# A nanobody interface on a Vibrio needle co-chaperone

## The target and its site

The target is a Vibrio co-chaperone of the EscE/YscE/SsaE family, associated with the type III secretion needle protein. The binder is a 126-residue nanobody, and both chains are numbered sequentially, without an antibody numbering scheme.

Target sequence: MATITELEDRLKADNHGQYKHELEALLELHILALSTRLKQGCEPDIYQRSQVQLDACLASKRVISTLWQRYHKASEQLFTAKS

Starting nanobody: EVQLQASGGGLVQAGGSLRLSCAASGRTSSNSPMAWFRQAPGKEREFVTAISWRGNYTSYTDSVKGRFTISRDNAKNTVYLEMNSLKPEDTAVYYCATIDIDYNEDKGEYSYTLYWGQGTQVTVSS

Folding the sequences together gives this model.
């Protein structure tokens, strides 16, 4: 499991978005699976845990996108202009 | 909203092959995964396979691994399921699904909507 510092370091080094895309793809598959389980129904304790996991996946998607943009959108513009 | 149309089902003998298609239309600008589910008579709808928007990650339920292949063509907004070495237990209505994930800046929260296709019947005779 990556720490916050390790995640930030990997996203900062991810100049072409490959790592970001890998994380997004895994999150998207989890979100789809969890949302389907919740819609179809399950035991109450599984339902509660699945809802927490779904909320975490959605929040993680936002965090990853925000961090990547913070590290690369402004840096990409500066680097491209000087090159 | 998203509309999904699954097609390509039919009757096939055990050991045979089929190729299903799922075309998406409507609000297609979202970067969404696509999945196939199936439902046999008297059973709950079950997950079969899924593919990420970019196609770089796939997932398969154990019973179809090595026999089914999911792929997508984003220029056509279409996902495919190649089904090989079909078995009678693969008999089901096959449904495609997608999820539209949206961020509401006013509420500071994500929401999602799950969309289903109509389904296409696959029947595998022994």
């Amino acid at each position: 499991m990556a720490t916050i510092t390790e995640l930030e370091d990997r996203l900062k080094a991810d100049n072409h978005g490959q790592y970001k895309h890998e994380l997004e793809a895994l999150l998207e598959l989890h979100i789809l699976a969890l949302s389907t389980r919740l819609k179809q129904g399950c035991e109450p304790d599984i339902y509660q845990r699945s809802q927490v996991q779904l909320d975490a996946c959605l929040a993680s998607k936002r965090v990853i996108s925000t961090l990547w943009q913070r590290y690369h959108k402004a840096s990409e513009q500066l680097f491209t202009a000087k090159s | 909203e998203v509309q999904l149309q699954a097609s390509g089902g039919g009757l096939v003998q055990a050991g045979g092959s089929l190729r299903l298609s799922c075309a998406a239309s409507g609000r297609t600008s979202s970067n969404s995964p696509m999945a196939w589910f199936r439902q046999a008579p008297g059973k709950e709808r079950e997950f079969v396979t899924a593919i990420s928007w970019r196609g770089n990650y796939t997932s398969y339920t154990d019973s179809v691994k090595g026999r089914f292949t999911i792929s997508r063509d984003n220029a056509k907004n279409t996902v495919y399921l190649e089904m090989n070495s079909l078995k009678p237990e693969d008999t089901a209505v096959y449904y495609c699904a997608t999820i539209d994930i949206d961020y509401n800046e006013d509420k500071g929260e994500y929401s999602y909507t799950l969309y289903w296709g109509q389904g296409t019947q696959v029947t595998v005779s022994s």

The site is helical, comprising target residues from His21 to Gln40 and from Leu54 to Arg62. At the start, nanobody Pro33 in CDR1 rests against target Leu29, framework Phe37 against target Leu32, and Tyr57 in CDR2 against target Leu26. Nothing here is measured in a laboratory: the structures and the effects of substitutions are all computed.

Every substitution is in the nanobody, and each mutant is built on and compared with the best design so far.

## CDR3 and the target's charged side chains

The first mutant, Gly108Asp in CDR3, scores above the starting design. Glycine makes no lasting contact, whereas aspartate lies against target Arg62 and forms a salt bridge with it. The nanobody also repositions, bringing its Ile101 against target Glu28 and Lys61, and its Tyr110 against that same lysine. The charge pair plausibly anchors the loop, and Asp108 is carried forward.

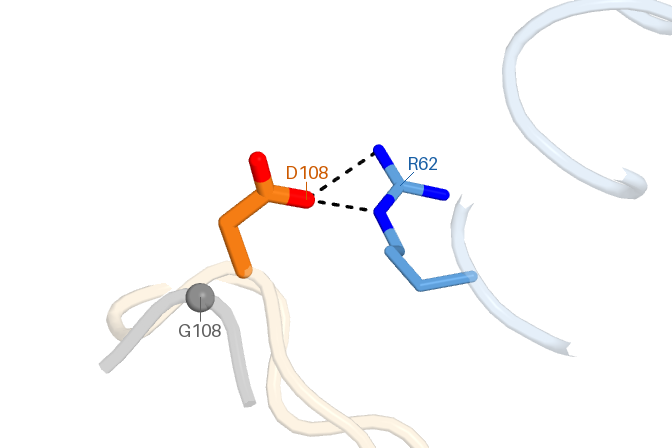
Gly108Asp beside target Arg62, with the old binder laid onto the new pose; in the close-ups, old side chains are gray, new ones orange and target residues blue. The close-ups each come from a single predicted structure, whose polar contacts are dashed; some don't hold up in repeat predictions, and the text doesn't count them.

With Asp102Tyr, also in CDR3, computed binding goes up. Neither residue touches the target consistently, and the only contact change is that nanobody Tyr112 leaves target Ile31. The contacts do not explain the gain, but Tyr102 is kept.

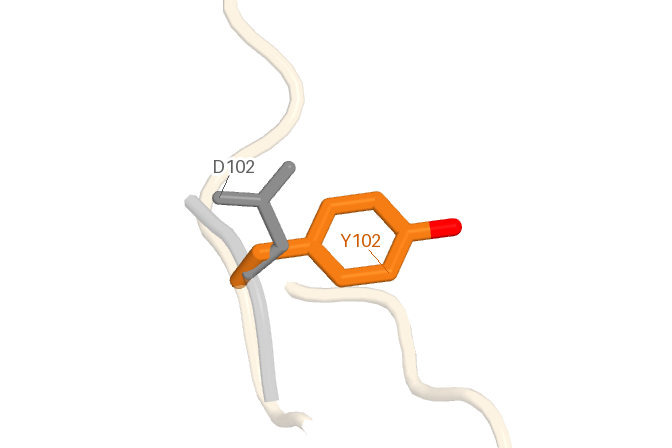
Asp102Tyr, with no target residue close enough to be drawn.

Tyr57Gly in CDR2, combined with Glu105Ser and Leu114Asp in CDR3, is expected to enhance affinity. Tyr57 lies across target Glu22, Ala25 and Leu26, while glycine only grazes Ala25 and Leu29. Position 105 has no lasting contact in either form. Leu114 touches target Thr36 and Lys39; aspartate gives up the threonine but adds a salt bridge to the lysine. Elsewhere, nanobody Ser52 meets target Ala25, and nanobody Asn31 lies against target Lys61 and hydrogen-bonds to it. This mutant alone cannot apportion the credit, and all three substitutions are carried forward.

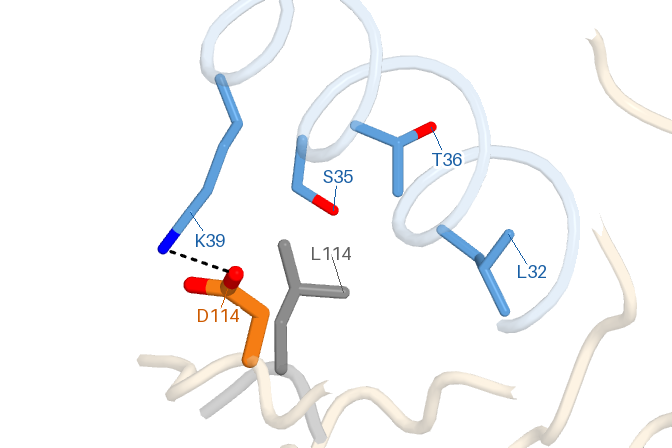
Leu114Asp with target Leu32, Ser35, Thr36 and Lys39.

## CDR2 and its neighbouring loops

The reversion Gly57Tyr comes out far behind in the prediction. Tyrosine regains target Glu22, Ala25 and Leu26, but nanobody Ser52 loses target Ala25 and nanobody Asn31 loses target Lys61. This isolates glycine as valuable in the present design. The ring probably holds the nanobody off a closer fit, so that its own contacts cost more than they provide. Gly57 stays.

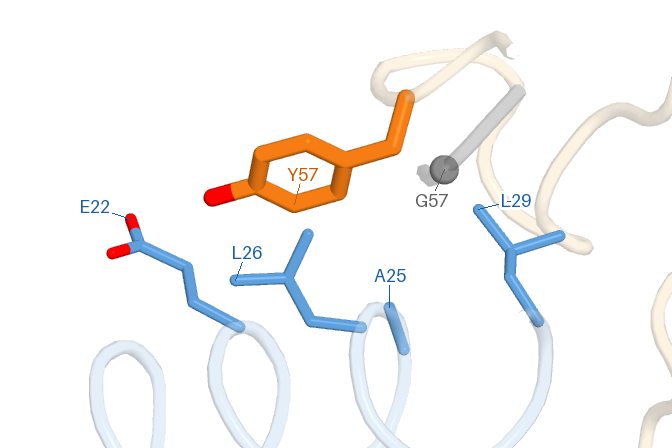
Gly57Tyr with target Glu22, Ala25, Leu26 and Leu29.

A mutant carrying Ser52Phe in CDR2 with Ile101Phe and Asp108Ala in CDR3 scores far below the best design so far. It cannot be placed reliably on the target, so its contacts are unknown. Beforehand, Ser52 meets target Ala25, Ile101 touches target Glu28, Ile31 and Lys61, and Asp108 pairs with target Arg62. Two bulky rings may crowd the interface, and alanine cannot form a salt bridge, but these effects are not separable. The mutant is set aside.

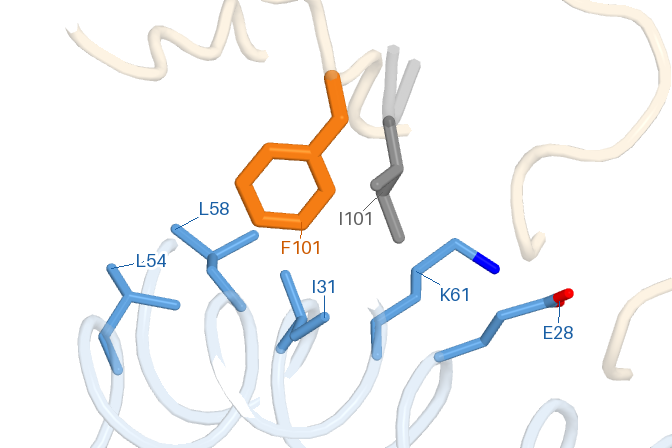
Ile101Phe, with the variant laid onto the earlier design's pose, among target Glu28, Ile31, Leu54, Leu58 and Lys61.

Asn31Lys, Asn56Arg and Ile99Trp, one in each CDR, together send computed binding sharply down. Lys31 gives up the hydrogen bond to target Lys61, perhaps through like-charge repulsion, and only brushes target Glu28. Arg56 trades a hydrogen bond to the backbone of target His21 for a salt bridge with Glu22. Trp99 retains isoleucine's contact with target Leu32 and adds a hydrogen bond to Ser35. Nanobody Phe47 also reaches target Leu32, but nanobody Tyr112 and Trp116 lose target Leu54 and Thr36, respectively. The new contacts apparently fail to repay the disturbance, and none of the substitutions is kept.

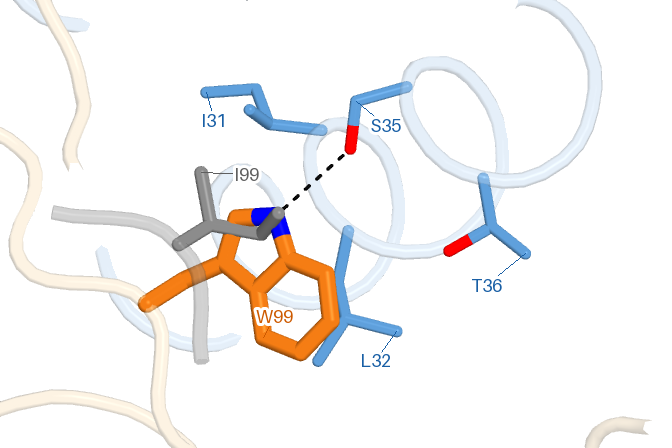
Ile99Trp with target Ile31, Leu32, Ser35 and Thr36.

Ile51Lys in CDR2 is expected to reduce affinity greatly. Isoleucine only grazes target Leu29, and lysine makes no lasting contact, yet the nanobody moves. Its Pro33 slides from target Leu32 to Leu29, and its Asn31 loses target Lys61. Such wide effects suggest that Ile51 supports the shape of the loop, and it is retained.

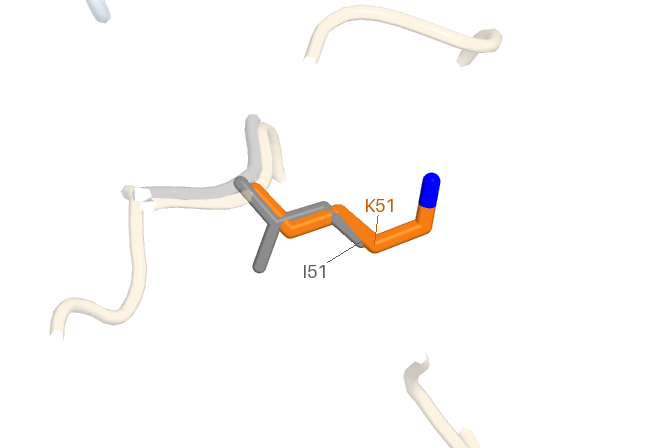
Ile51Lys, with the old binder laid onto the new pose and no target residue close enough to be drawn.

Combining Arg54Tyr in CDR2 with Ile99Pro and Tyr110Met in CDR3 leaves the mutant far behind in the prediction. No dependable arrangement of the complex emerges. Of the residues replaced, Arg54 hydrogen-bonds to target His21, Ile99 rests on target Leu32, and Tyr110 spans target Leu58, Lys61 and Arg62. Proline could also distort the base of CDR3, but no single cause can be assigned, and the combination is dropped.

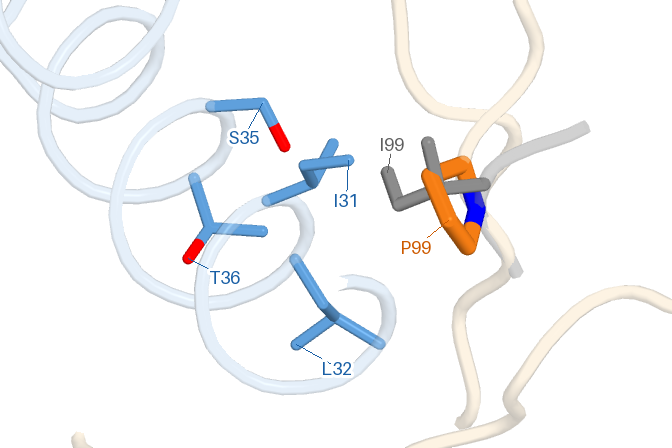
Ile99Pro, with the variant laid onto the earlier design's pose, near target Ile31, Leu32, Ser35 and Thr36.

For Ile51Tyr, computed binding falls steeply. Tyrosine loses the faint contact with target Leu29, and the nanobody again repositions, with its Pro33 moving from target Leu32 to Leu29 and its Asn31 leaving target Lys61. New contacts from nanobody Ala50 to target Leu29 and nanobody Ala97 to target Leu32 do not compensate. Since a charged and an aromatic replacement behave alike, the position probably needs isoleucine's compact, nonpolar shape. Ile51 remains.

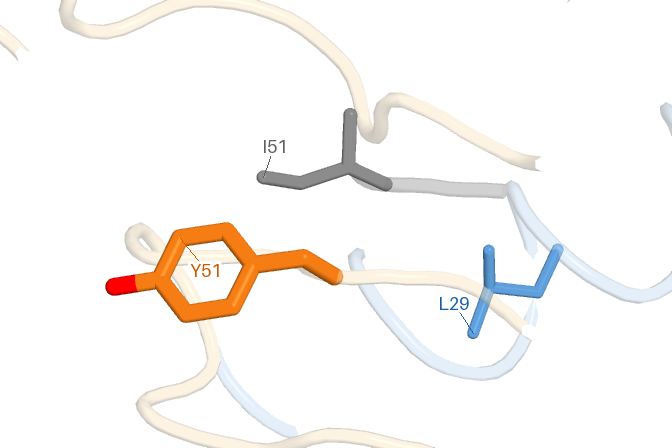
Ile51Tyr with target Leu29.

## The loops facing target Ser35, Leu58 and Lys61

Ser111Thr in CDR3 scores about level with the best design so far. Both side chains just brush target Leu58, so the added methyl group seems to be accommodated without benefit. Serine is kept.

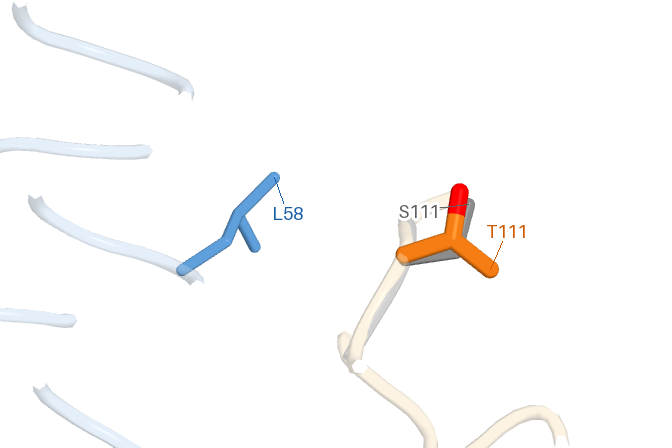
Ser111Thr with target Leu58.

Asn31Tyr in CDR1, together with Asp108Gly and Tyr112Trp in CDR3, is expected to reduce affinity by a wide margin. Tyr31 and Gly108 make no lasting contact, removing the hydrogen bond to target Lys61 and the salt bridge to Arg62. Trp112 keeps tyrosine's contacts with target Ser35 and Leu54 and extends to Leu38, while nanobody Arg54 gains a salt bridge with target Glu24. However, nanobody Ile101, Tyr110 and Trp116 lose target Glu28, Lys61 and Thr36, respectively. Reversing the earlier gain at position 108 probably contributes, though its share is unknown. The mutant is not carried forward.

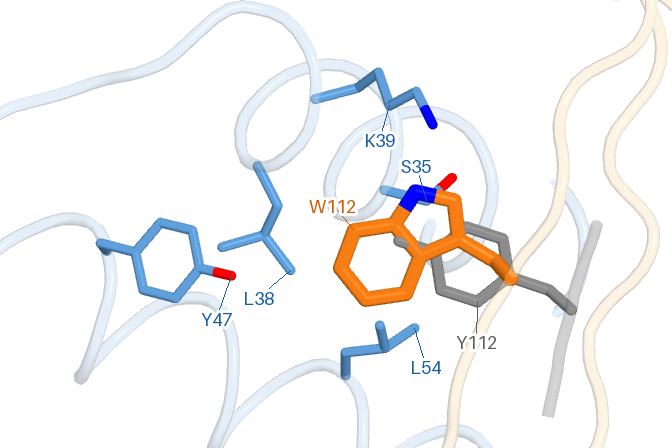
Tyr112Trp, with the old binder laid onto the new pose, among target Ser35, Leu38, Lys39, Tyr47 and Leu54.

The conservative trio of Ser32Thr in CDR1, Ser52Ala in CDR2 and Asp114Glu in CDR3 scores far below the best design so far. Thr32 loses serine's light touch on target Glu28, while Ala52 still meets target Ala25. Glu114 abandons the salt bridge with target Lys39 and instead hydrogen-bonds to target Ser35 and the backbone of Thr36. Nanobody Asn31 also loses target Lys61. An acid's reach may matter as much as its charge, although the three substitutions are not separated here, and none is adopted.

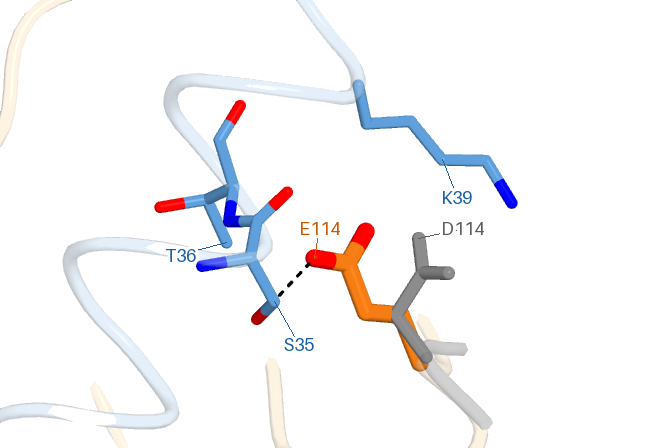
Asp114Glu with target Ser35, Thr36 and Lys39.

Computed binding goes down with Tyr110His in CDR3. Tyrosine touches target Leu58, Lys61 and Arg62, whereas the smaller ring misses Lys61, and nanobody Trp116 also leaves target Thr36. Histidine may simply cover too little of this surface, and Tyr110 stays.

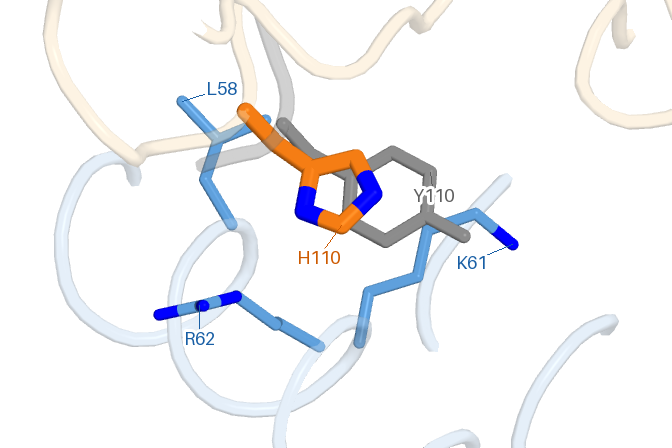
Tyr110His with target Leu58, Lys61 and Arg62.

Gly57Glu in CDR2, with Ile101Leu and Ser111Gln in CDR3, comes out far behind in the prediction. The placement of the nanobody is too uncertain to yield contacts. Glutamate adds bulk and charge where glycine skims target Ala25 and Leu29, leucine reshapes the side chain meeting target Glu28, Ile31 and Lys61, and glutamine lengthens the one near target Leu58. Crowding at position 57 would agree with the tyrosine result, but remains a conjecture. All three are discarded.

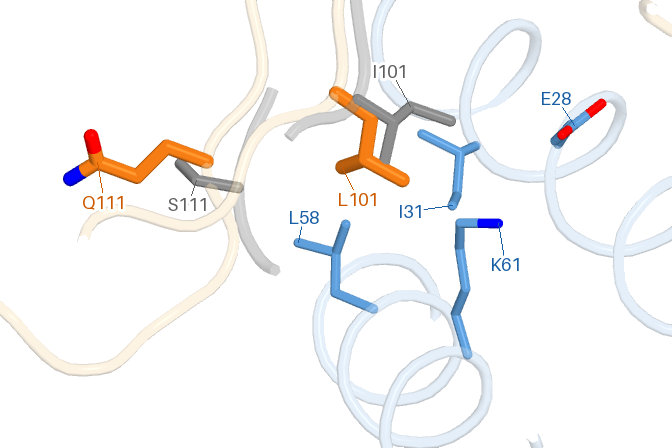
Ile101Leu and Ser111Gln with target Glu28, Ile31, Leu58 and Lys61.

Tyr110Phe is expected to reduce affinity. Like histidine, phenylalanine keeps target Leu58 and Arg62 but loses Lys61. Only the hydroxyl is removed, which suggests that the full length or polar tip of tyrosine helps it engage the lysine. Tyrosine is again retained.

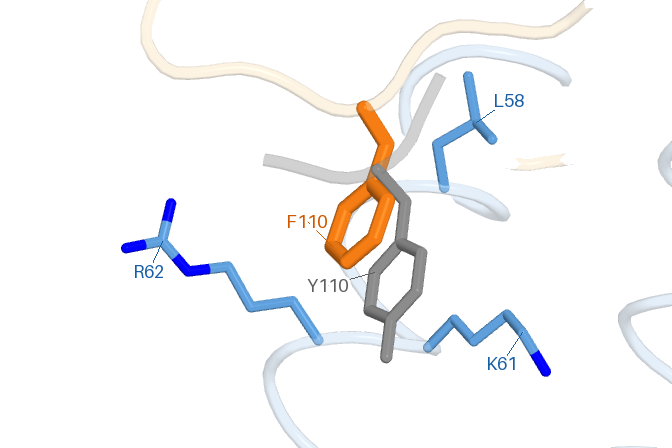
Tyr110Phe with target Leu58, Lys61 and Arg62.

## CDR2 at target Glu28

Trp53His scores below the best design so far. Histidine preserves the hydrogen bond from the nanobody backbone to target Glu28 and adds side-chain contact and a further hydrogen bond to it. Nanobody Arg54 also gains a salt bridge with target Glu24, but nanobody Asn31 loses target Lys61. Tryptophan may help hold the neighbouring loops in place, and it is kept.

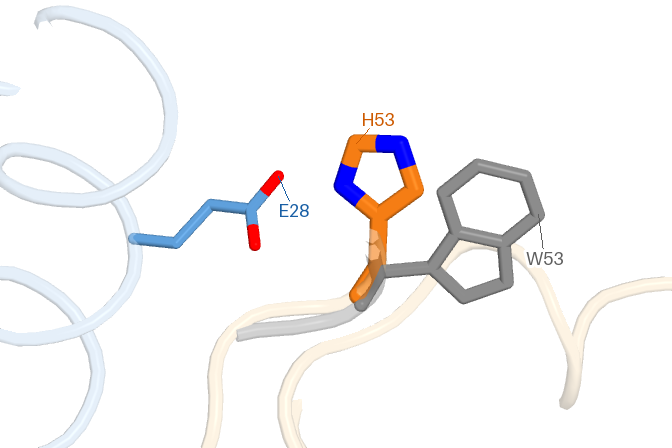
Trp53His with target Glu28.

## The interface as a whole

The best design overall carries Tyr57Gly, Asp102Tyr, Glu105Ser, Gly108Asp and Leu114Asp. It scores far above the starting nanobody, and its interface is predicted with moderate confidence.

Final nanobody: EVQLQASGGGLVQAGGSLRLSCAASGRTSSNSPMAWFRQAPGKEREFVTAISWRGNGTSYTDSVKGRFTISRDNAKNTVYLEMNSLKPEDTAVYYCATIDIYYNSDKDEYSYTDYWGQGTQVTVSS

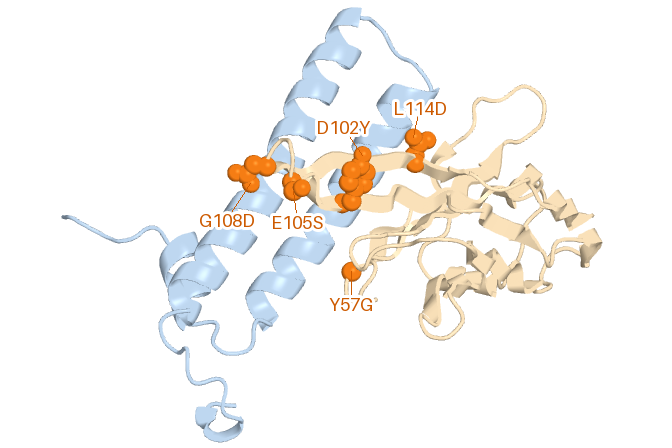
The whole final complex, with the target in pale blue, the binder in pale orange and the side chains that differ from the start as orange spheres.

The predictions favor a nonpolar centre flanked by well-placed polar partners. Nanobody Pro33, Ala35, Phe37 and Ile99 surround target Leu32, while Ile101 meets target Glu28, Ile31 and Lys61. Target Arg62 is best served by aspartate at nanobody position 108, and Lys39 appears suited to aspartate at 114, although that substitution is never tested alone. Target Lys61 favors tyrosine at 110 and a hydrogen bond from Asn31, a bond missing from many lower-scoring mutants. Nanobody Tyr112 and Trp116 cover target Leu54 and Thr36, while Arg54 and Asn56 hydrogen-bond to target His21.

Away from these contacts, the predictions favor glycine at nanobody position 57, isoleucine at 51, tryptophan at 53 and, for unexplained reasons, tyrosine at 102; position 111 accepts serine or threonine. They argue against bulk at 57, lysine or tyrosine at 51, smaller rings at 110, and new polar contacts obtained at the expense of those around target Lys61 and Arg62.